The target is a TfuA-like protein from Vibrio.

Target sequence: MYCFVGPTGYKVDTSAWNCKIYPPVRRGDIYNLVKKYKPSIIIIVDGVFHKYPAVLHKEILAAISLGWRVVGCSSMGAIRASELYPFGMEGYGYCFRSFIENGLDDDEVTLIHDEESYLPFSVPLINIRYYLENKLAEGKIDFNISNEIIDFLKSLYYGDRTLTLIKKIFEDKEVDFDINDFKNNYDIKQDDFILCLKKYL

Starting binder sequence: SGKTLEEQNMEAFEPYFRPDLVQLLLKVTDEEFDEFMVFLKGFLRNPKPPTEEEKQEVRDAIDRLFAAVAEREQ

Co-folded model of the target and the binder:
Amino acid sequence: MYCFVGPTGYKVDTSAWNCKIYPPVRRGDIYNLVKKYKPSIIIIVDGVFHKYPAVLHKEILAAISLGWRVVGCSSMGAIRASELYPFGMEGYGYCFRSFIENGLDDDEVTLIHDEESYLPFSVPLINIRYYLENKLAEGKIDFNISNEIIDFLKSLYYGDRTLTLIKKIFEDKEVDFDINDFKNNYDIKQDDFILCLKKYL
Amino acid sequence: SGKTLEEQNMEAFEPYFRPDLVQLLLKVTDEEFDEFMVFLKGFLRNPKPPTEEEKQEVRDAIDRLFAAVAEREQ
Repeated sequence: MYCFVGPTGYKVDTSAWNCKIYPPVRRGDIYNLVKKYKPSIIIIVDGVFHKYPAVLHKEILAAISLGWRVVGCSSMGAIRASELYPFGMEGYGYCFRSFIENGLDDDEVTLIHDEESYLPFSVPLINIRYYLENKLAEGKIDFNISNEIIDFLKSLYYGDRTLTLIKKIFEDKEVDFDINDFKNNYDIKQDDFILCLKKYL
Repeated sequence: SGKTLEEQNMEAFEPYFRPDLVQLLLKVTDEEFDEFMVFLKGFLRNPKPPTEEEKQEVRDAIDRLFAAVAEREQ
């Protein structure tokens, strides 16, 4: 089993997993992989969008046609699965379903991070959506206020969605925002990744 | 309902998902592929169920791709 992951796996120790871990997927990586190895499972989590060419849809279709199972979650993987699930790509998790059900913009799963360590410098908007969805269900926030927060954050460049700014927005709306609770319990991109690995290992 | 939106969309397009569709998509030109994916993405990432007219448009688009590849392989 082969997995392409970067910032989504930032806090995840994968050393105990029986899976070969690759950096975020780039164009050509899937072609190179399927040329070297016999059919198995490919899990696409993170990929490169801006600095390098993105993975081609045809690479994924070629892998599927060769008997590979290709699964997408969390980030680039969820985006490609939302585009290719009719053709045999599998999608997993909250982020994948959000692309299909809610018309999510691609940049809502994107963040700014350290290039080498993957330390996050911004918050993916999808994690805030998941947090607010839970707080709404618990009766801890008004629906209109939740929508105002999402609409404002959505208007920003994804790299400007910092924890400091988010805390200030919640304070201005008079809504409690516990940074430690948020960081520890509402990282749905990471949760999708962990649960996806457990399902397919 | 016990069905996900993904499952509902798959059922809406099931008559058009022929066993050889992936093989067809690998044979089309990059331009044909890109045009088809832009067209199809509008239905797959839309929470609104497709109309019968929209389903026919997808069927017709797939049939045109099959015809184009078949003509080139003569």

All structures and outcomes here come from computer prediction, and none has been measured in an experiment.

## Round 1: L26D

L26D, in the binder's second helix, is predicted to weaken binding. Leucine rests against the target's L61 and A62, whereas aspartate makes no lasting contact. A short, charged side chain probably cannot cover this nonpolar patch, and burying it would mean stripping away its water. The starting sequence remains the working design.

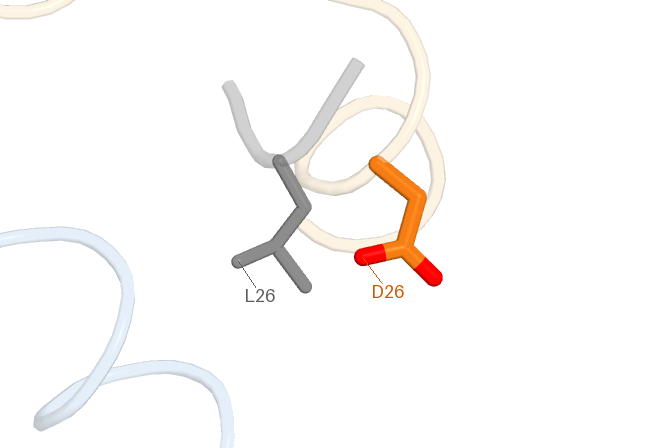
L26D, with the old binder overlaid on the new pose and no target residue near enough to draw; close-ups show the old side chain in gray, the new in orange and target residues in blue. In every panel, a dashed line is a polar contact in that particular model; only those that persist from model to model count as bonds in the text.

## Round 2: L5F

With L5F, in the first helix, predicted affinity is essentially unchanged. Phenylalanine lies against the target's I100 and E101, just as leucine does, so the ring seems to find nothing extra. Elsewhere, binder E6 and K41 gain salt bridges to target R97 and D106, respectively, while binder V22 loses target L61, with no net benefit. L5 stays.

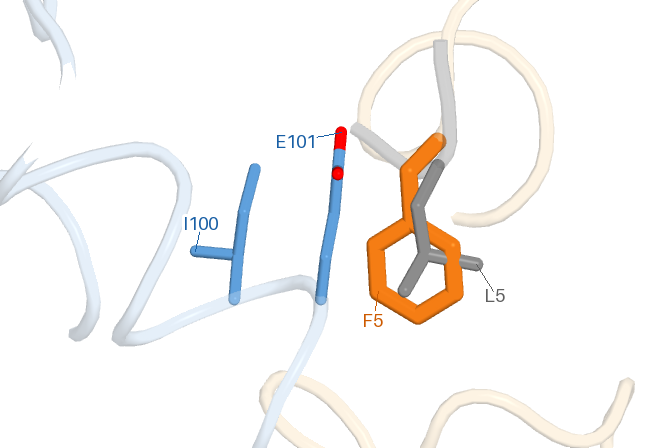
L5F beside target I100 and E101.

## Round 3: L21Y

The second-helix replacement L21Y makes no appreciable difference in silico. Leucine touches the target's F87, and tyrosine keeps no consistent contact. Since that loss goes unpenalized, this particular contact probably contributes little. The working design retains leucine.

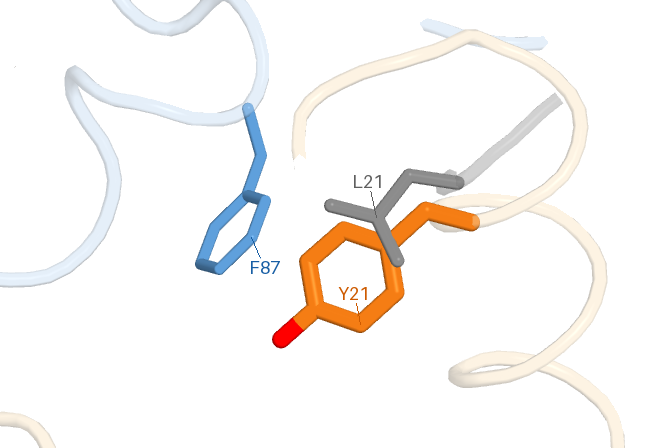
L21Y with target F87.

## Round 4: L40E

L40E, in the third helix, yields a poorer predicted binder. Leucine's contact with the target's F87 disappears, and glutamate finds no stable partner. Contacts also shift around target Y85, P86, F87 and F96, with binder F13 and Y16 gaining some and E6, M10 and F17 losing others. A charge beside a hydrophobic ring may unsettle the way the helices sit, and the replacement is dropped.

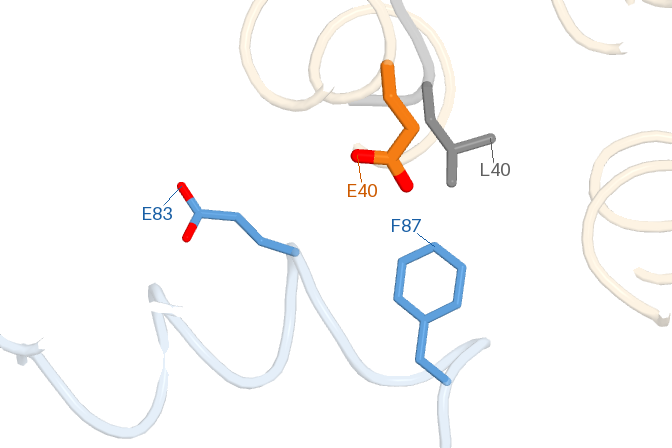
L40E with target E83 and F87.

## Round 5: V22L

Predicted binding holds level with V22L, in the second helix. Valine touches the target's L61 and F87; the longer leucine keeps L61 but exchanges F87 for S65. This looks like an even trade at a position that accepts either aliphatic side chain. V22 is kept.

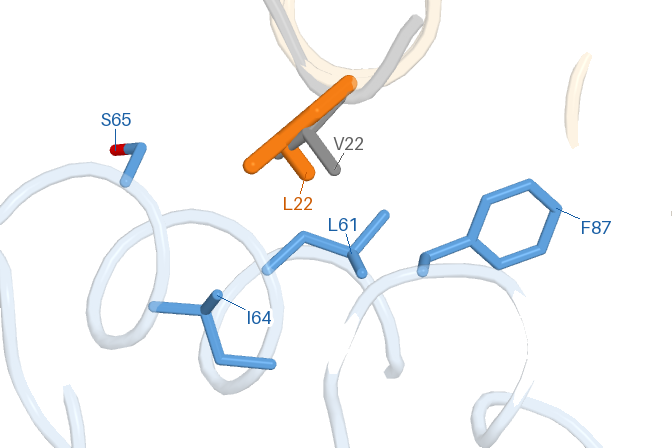
V22L among target L61, I64, S65 and F87.

## Round 6: L40M

L40M, back in the third helix, performs about as well in silico as the working design. Like glutamate, methionine fails to maintain leucine's contact with target F87, so losing that contact cannot alone explain round 4. The likelier requirement is a nonpolar side chain, perhaps for the binder's own core. Leucine remains in place.

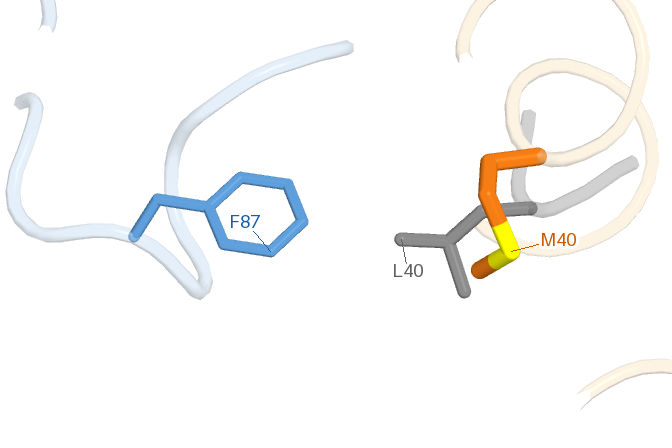
L40M near target F87.

## Round 7: L26Y

The modelled interface deteriorates with L26Y, in the second helix. Tyrosine preserves leucine's contacts with target L61 and A62, hydrogen bonds to their backbone, and both touches and hydrogen bonds to target S65. Meanwhile, binder V22 loses target L61.

More contacts need not mean a better fit: the large ring may displace its neighbor, and the new hydrogen bonds must compete with water. Taken with round 1, this suggests a preference for a medium-sized nonpolar residue, and L26 stays.

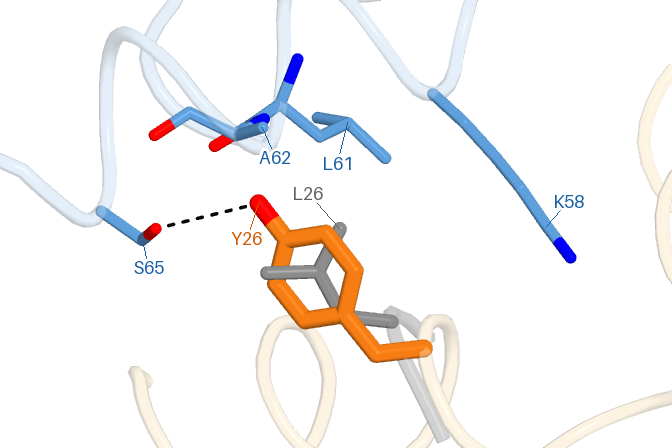
L26Y with target K58, L61, A62 and S65.

## Round 8: R45H

R45H, at the end of the third helix, outperforms the working design in silico. Arginine forms salt bridges with target E83 and D106 and leans on F99. Histidine gives up the bridges, instead hydrogen bonding to the side chain of target S82 and the backbone of S82 and F99, while nestling against S82 and I100. Binder L44 loses its side-chain contact with target Y85.

A compact ring that can donate and accept hydrogen bonds may suit this spot better than a long, flexible cation. H45 joins the working design.

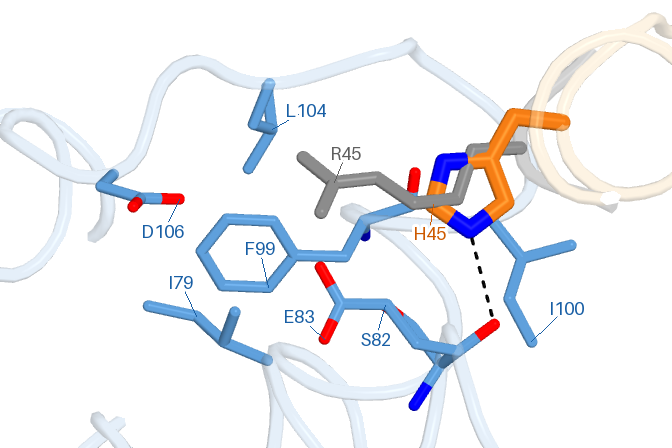
R45H with target S82, E83, F99, I100 and D106 among the surrounding residues.

## Round 9: F33K

Predicted affinity is far lower with F33K, in the third helix. Phenylalanine sits against the target's H57, K58 and L61. With lysine, the binder can no longer be placed reliably, so there are no new contacts to interpret. Plausibly the ring is an anchor, and lysine both removes its broad nonpolar face and brings a positive charge toward target K58. The working design keeps F33.

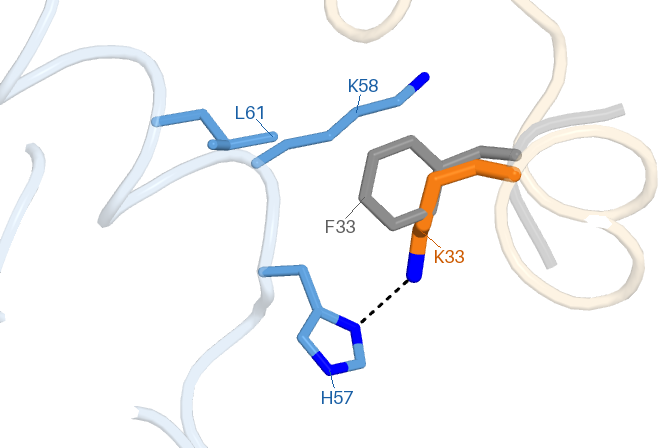
F33K with target H57, K58 and L61.

## Round 10: L44V

L44V, late in the third helix, underperforms in silico. In the working design, leucine contacts target P86. Valine instead touches target Y85 and hydrogen bonds to it through the backbone, while binder K41 loses its close packing with target E83. The shorter side chain may not reach the proline, and valine's branching next to the backbone generally suits helices less well. It is not adopted.

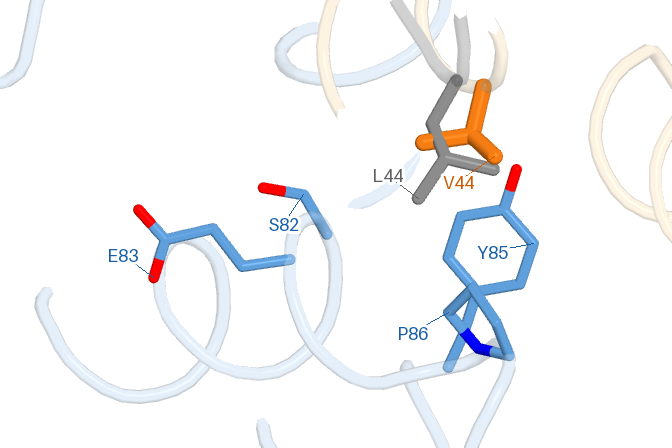
L44V beside target S82, E83, Y85 and P86.

## Round 11: K41R

The third-helix replacement K41R is predicted to strengthen binding. Lysine lies along target E83 and forms a salt bridge with it. Arginine does the same, but also bridges to target D106 and hydrogen bonds to the backbone of L104. Nearby, binder M37, L44 and H45 pick up target H57, Y85 and F99, respectively.

Arginine's broad guanidinium group can serve several partners at once, which probably suits this acidic site, including the D106 that position 45 released in round 8. The working design now carries R41 and H45.

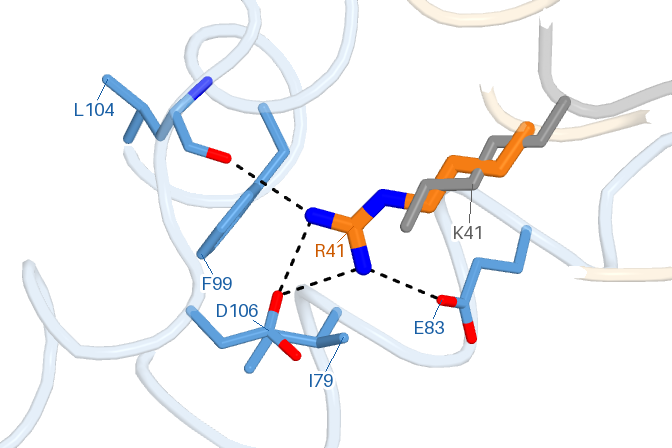
K41R with target I79, E83, F99, L104 and D106.

## Round 12: E6A

E6A, in the first helix, makes a much poorer predicted binder. Glutamate lies against the target's Y85 and F96, whereas alanine touches only I100. Binder N9 and M10 both lose their hold on target Y85, and binder L5 loses I100, although T4 gains target E101. The spread of these changes suggests that glutamate helps position the whole helix. E6 is retained.

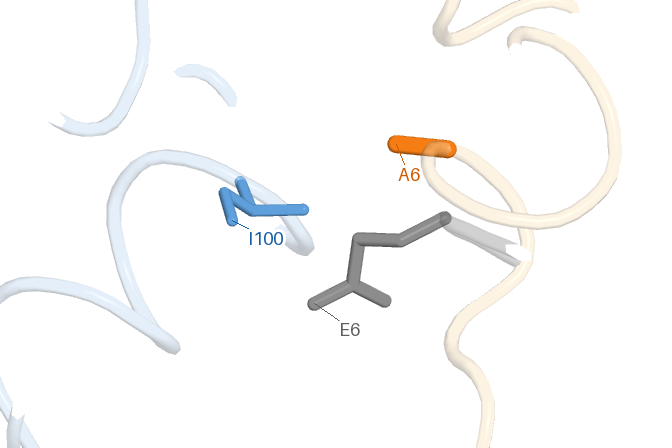
E6A near target I100, with the old binder overlaid on the new pose.

## Round 13: E6R

At the same position, E6R also underperforms by a wide margin in silico. Arginine keeps the contact with target Y85 but not F96, and new contacts from binder L26 to target K58 and binder H45 to target G103 do not compensate.

A long side chain is apparently not enough. Both alanine and arginine lose F96 and remove a negative charge near target R97, which glutamate pairs with in the round 2 model. Shape and charge may both matter, and the glutamate stays.

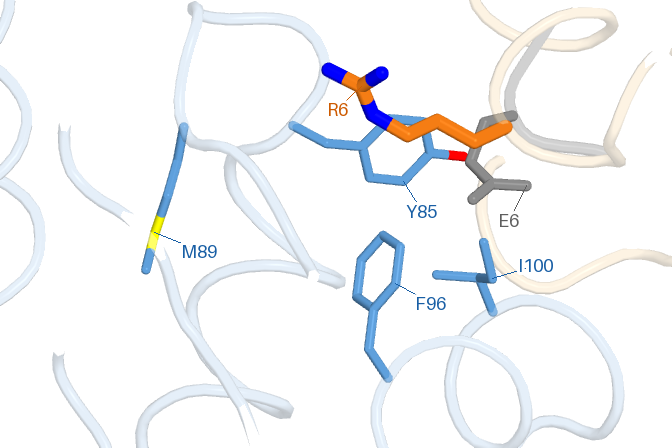
E6R among target Y85, M89, F96 and I100.

## Round 14: M37L

With M37L, midway along the third helix, predicted affinity is lower. Methionine reaches the target's H57, E83 and L84; leucine keeps H57 and E83 but misses L84. An unbranched, flexible chain can probably extend to a hydrophobic partner that leucine cannot reach. The working design holds on to M37.

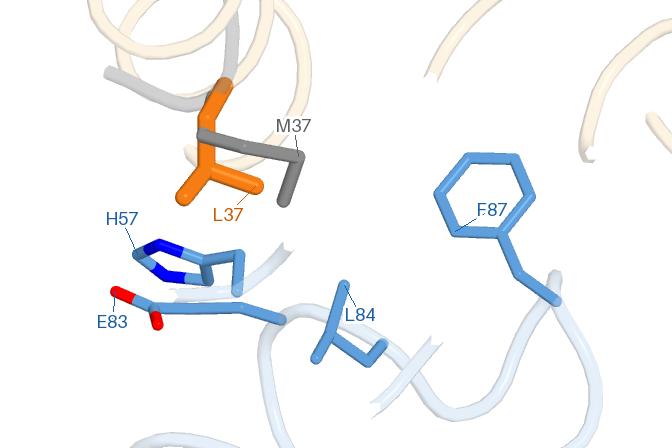
M37L with target H57, E83, L84 and F87.

## Round 15: N46S

N46S, in the loop after the third helix, is predicted to weaken binding. Asparagine only grazes target I100, serine has no persistent contact, and binder L44 loses target Y85. These small differences do not clearly explain the result, though asparagine might help shape the end of the helix. The replacement is set aside.

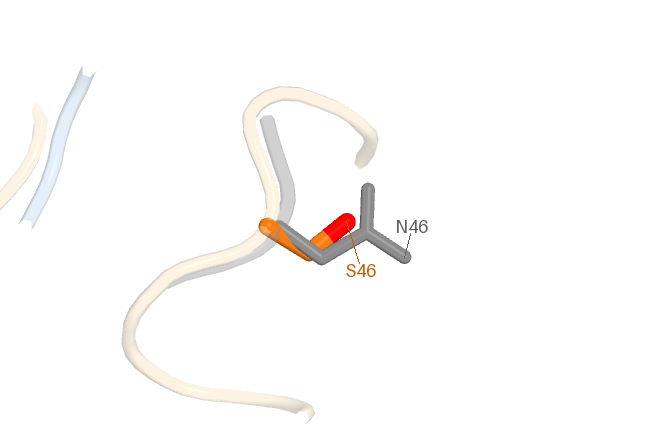
N46S, with no target residue near enough to draw.

## Round 16: F36V

The modelled interface deteriorates sharply with F36V, in the third helix. Phenylalanine merely brushes target F87, and valine makes no regular contact, a difference too small to account for the outcome. The ring may instead fill the binder's core and support the helices that face the target. F36 remains.

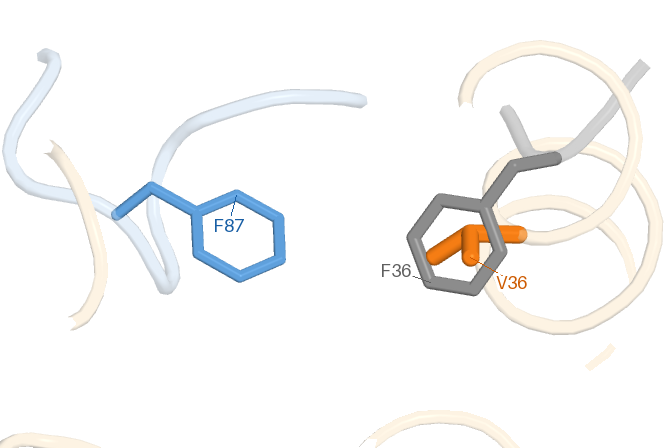
F36V near target F87.

## Round 17: N9R

N9R, in the first helix, gives a better predicted binder. Asparagine hydrogen bonds to target Y85; arginine preserves this bond and also reaches the backbone of target I100. Binder F13 takes over target P86 and F87 from binder F17, binder R18 gains target F87, and binder L5 loses target I100.

The longer hydrogen-bond donor plausibly ties the helix to separate parts of the target, although the surrounding rearrangement may also contribute. R9 enters the working design.

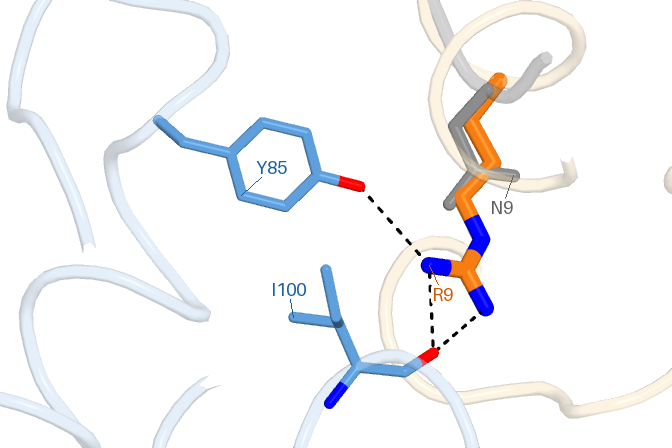
N9R with target Y85 and I100.

## What the target wants

The best design overall combines R45H, K41R and N9R. It is a much better predicted binder than the starting sequence, and its interface is modelled with confidence.

Final binder sequence: SGKTLEEQRMEAFEPYFRPDLVQLLLKVTDEEFDEFMVFLRGFLHNPKPPTEEEKQEVRDAIDRLFAAVAEREQ

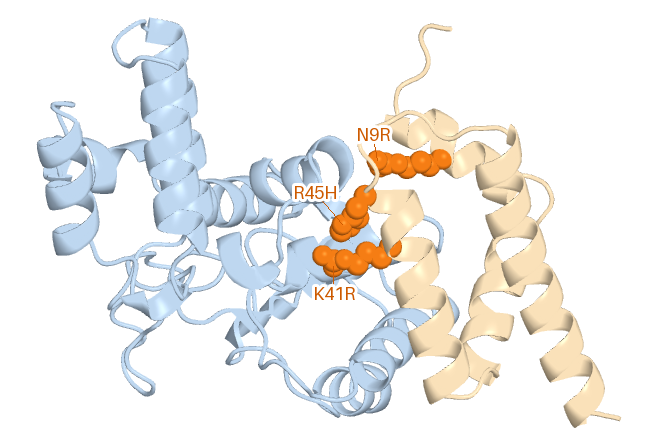
The final complex, with the target in pale blue, the binder in pale orange and the side chains that differ from the start as orange spheres.

The predictions favor nonpolar coverage of the target's H57–A62 stretch and its L84–F87 segment. On the binder, that means an aromatic ring at 33, leucine at 26, a flexible methionine at 37 and leucine rather than valine at 44. Phenylalanine at 36 and a nonpolar residue at 40 appear to help indirectly, perhaps by supporting the fold. Binder L25 against target L61 and F87, and the salt bridge from binder D30 to target K58, are present in both the starting and final models but remain untested.

Around this nonpolar surface, the predictions favor well-matched polar groups. Binder E6 rests on target Y85 and pairs with R97, binder R9 links target Y85 to the I100 backbone, binder R41 engages target E83 and D106, and binder H45 hydrogen bonds to target S82. Binder positions 5, 21 and 22 tolerate the larger residues tried, without predicted gain.

The computed outcomes argue against introducing charge at binder positions 26, 33 or 40, putting tyrosine at 26, or removing the glutamate at 6. They also discourage shortening the side chains at 36, 37, 44 and 46, even where a residue scarcely meets the target.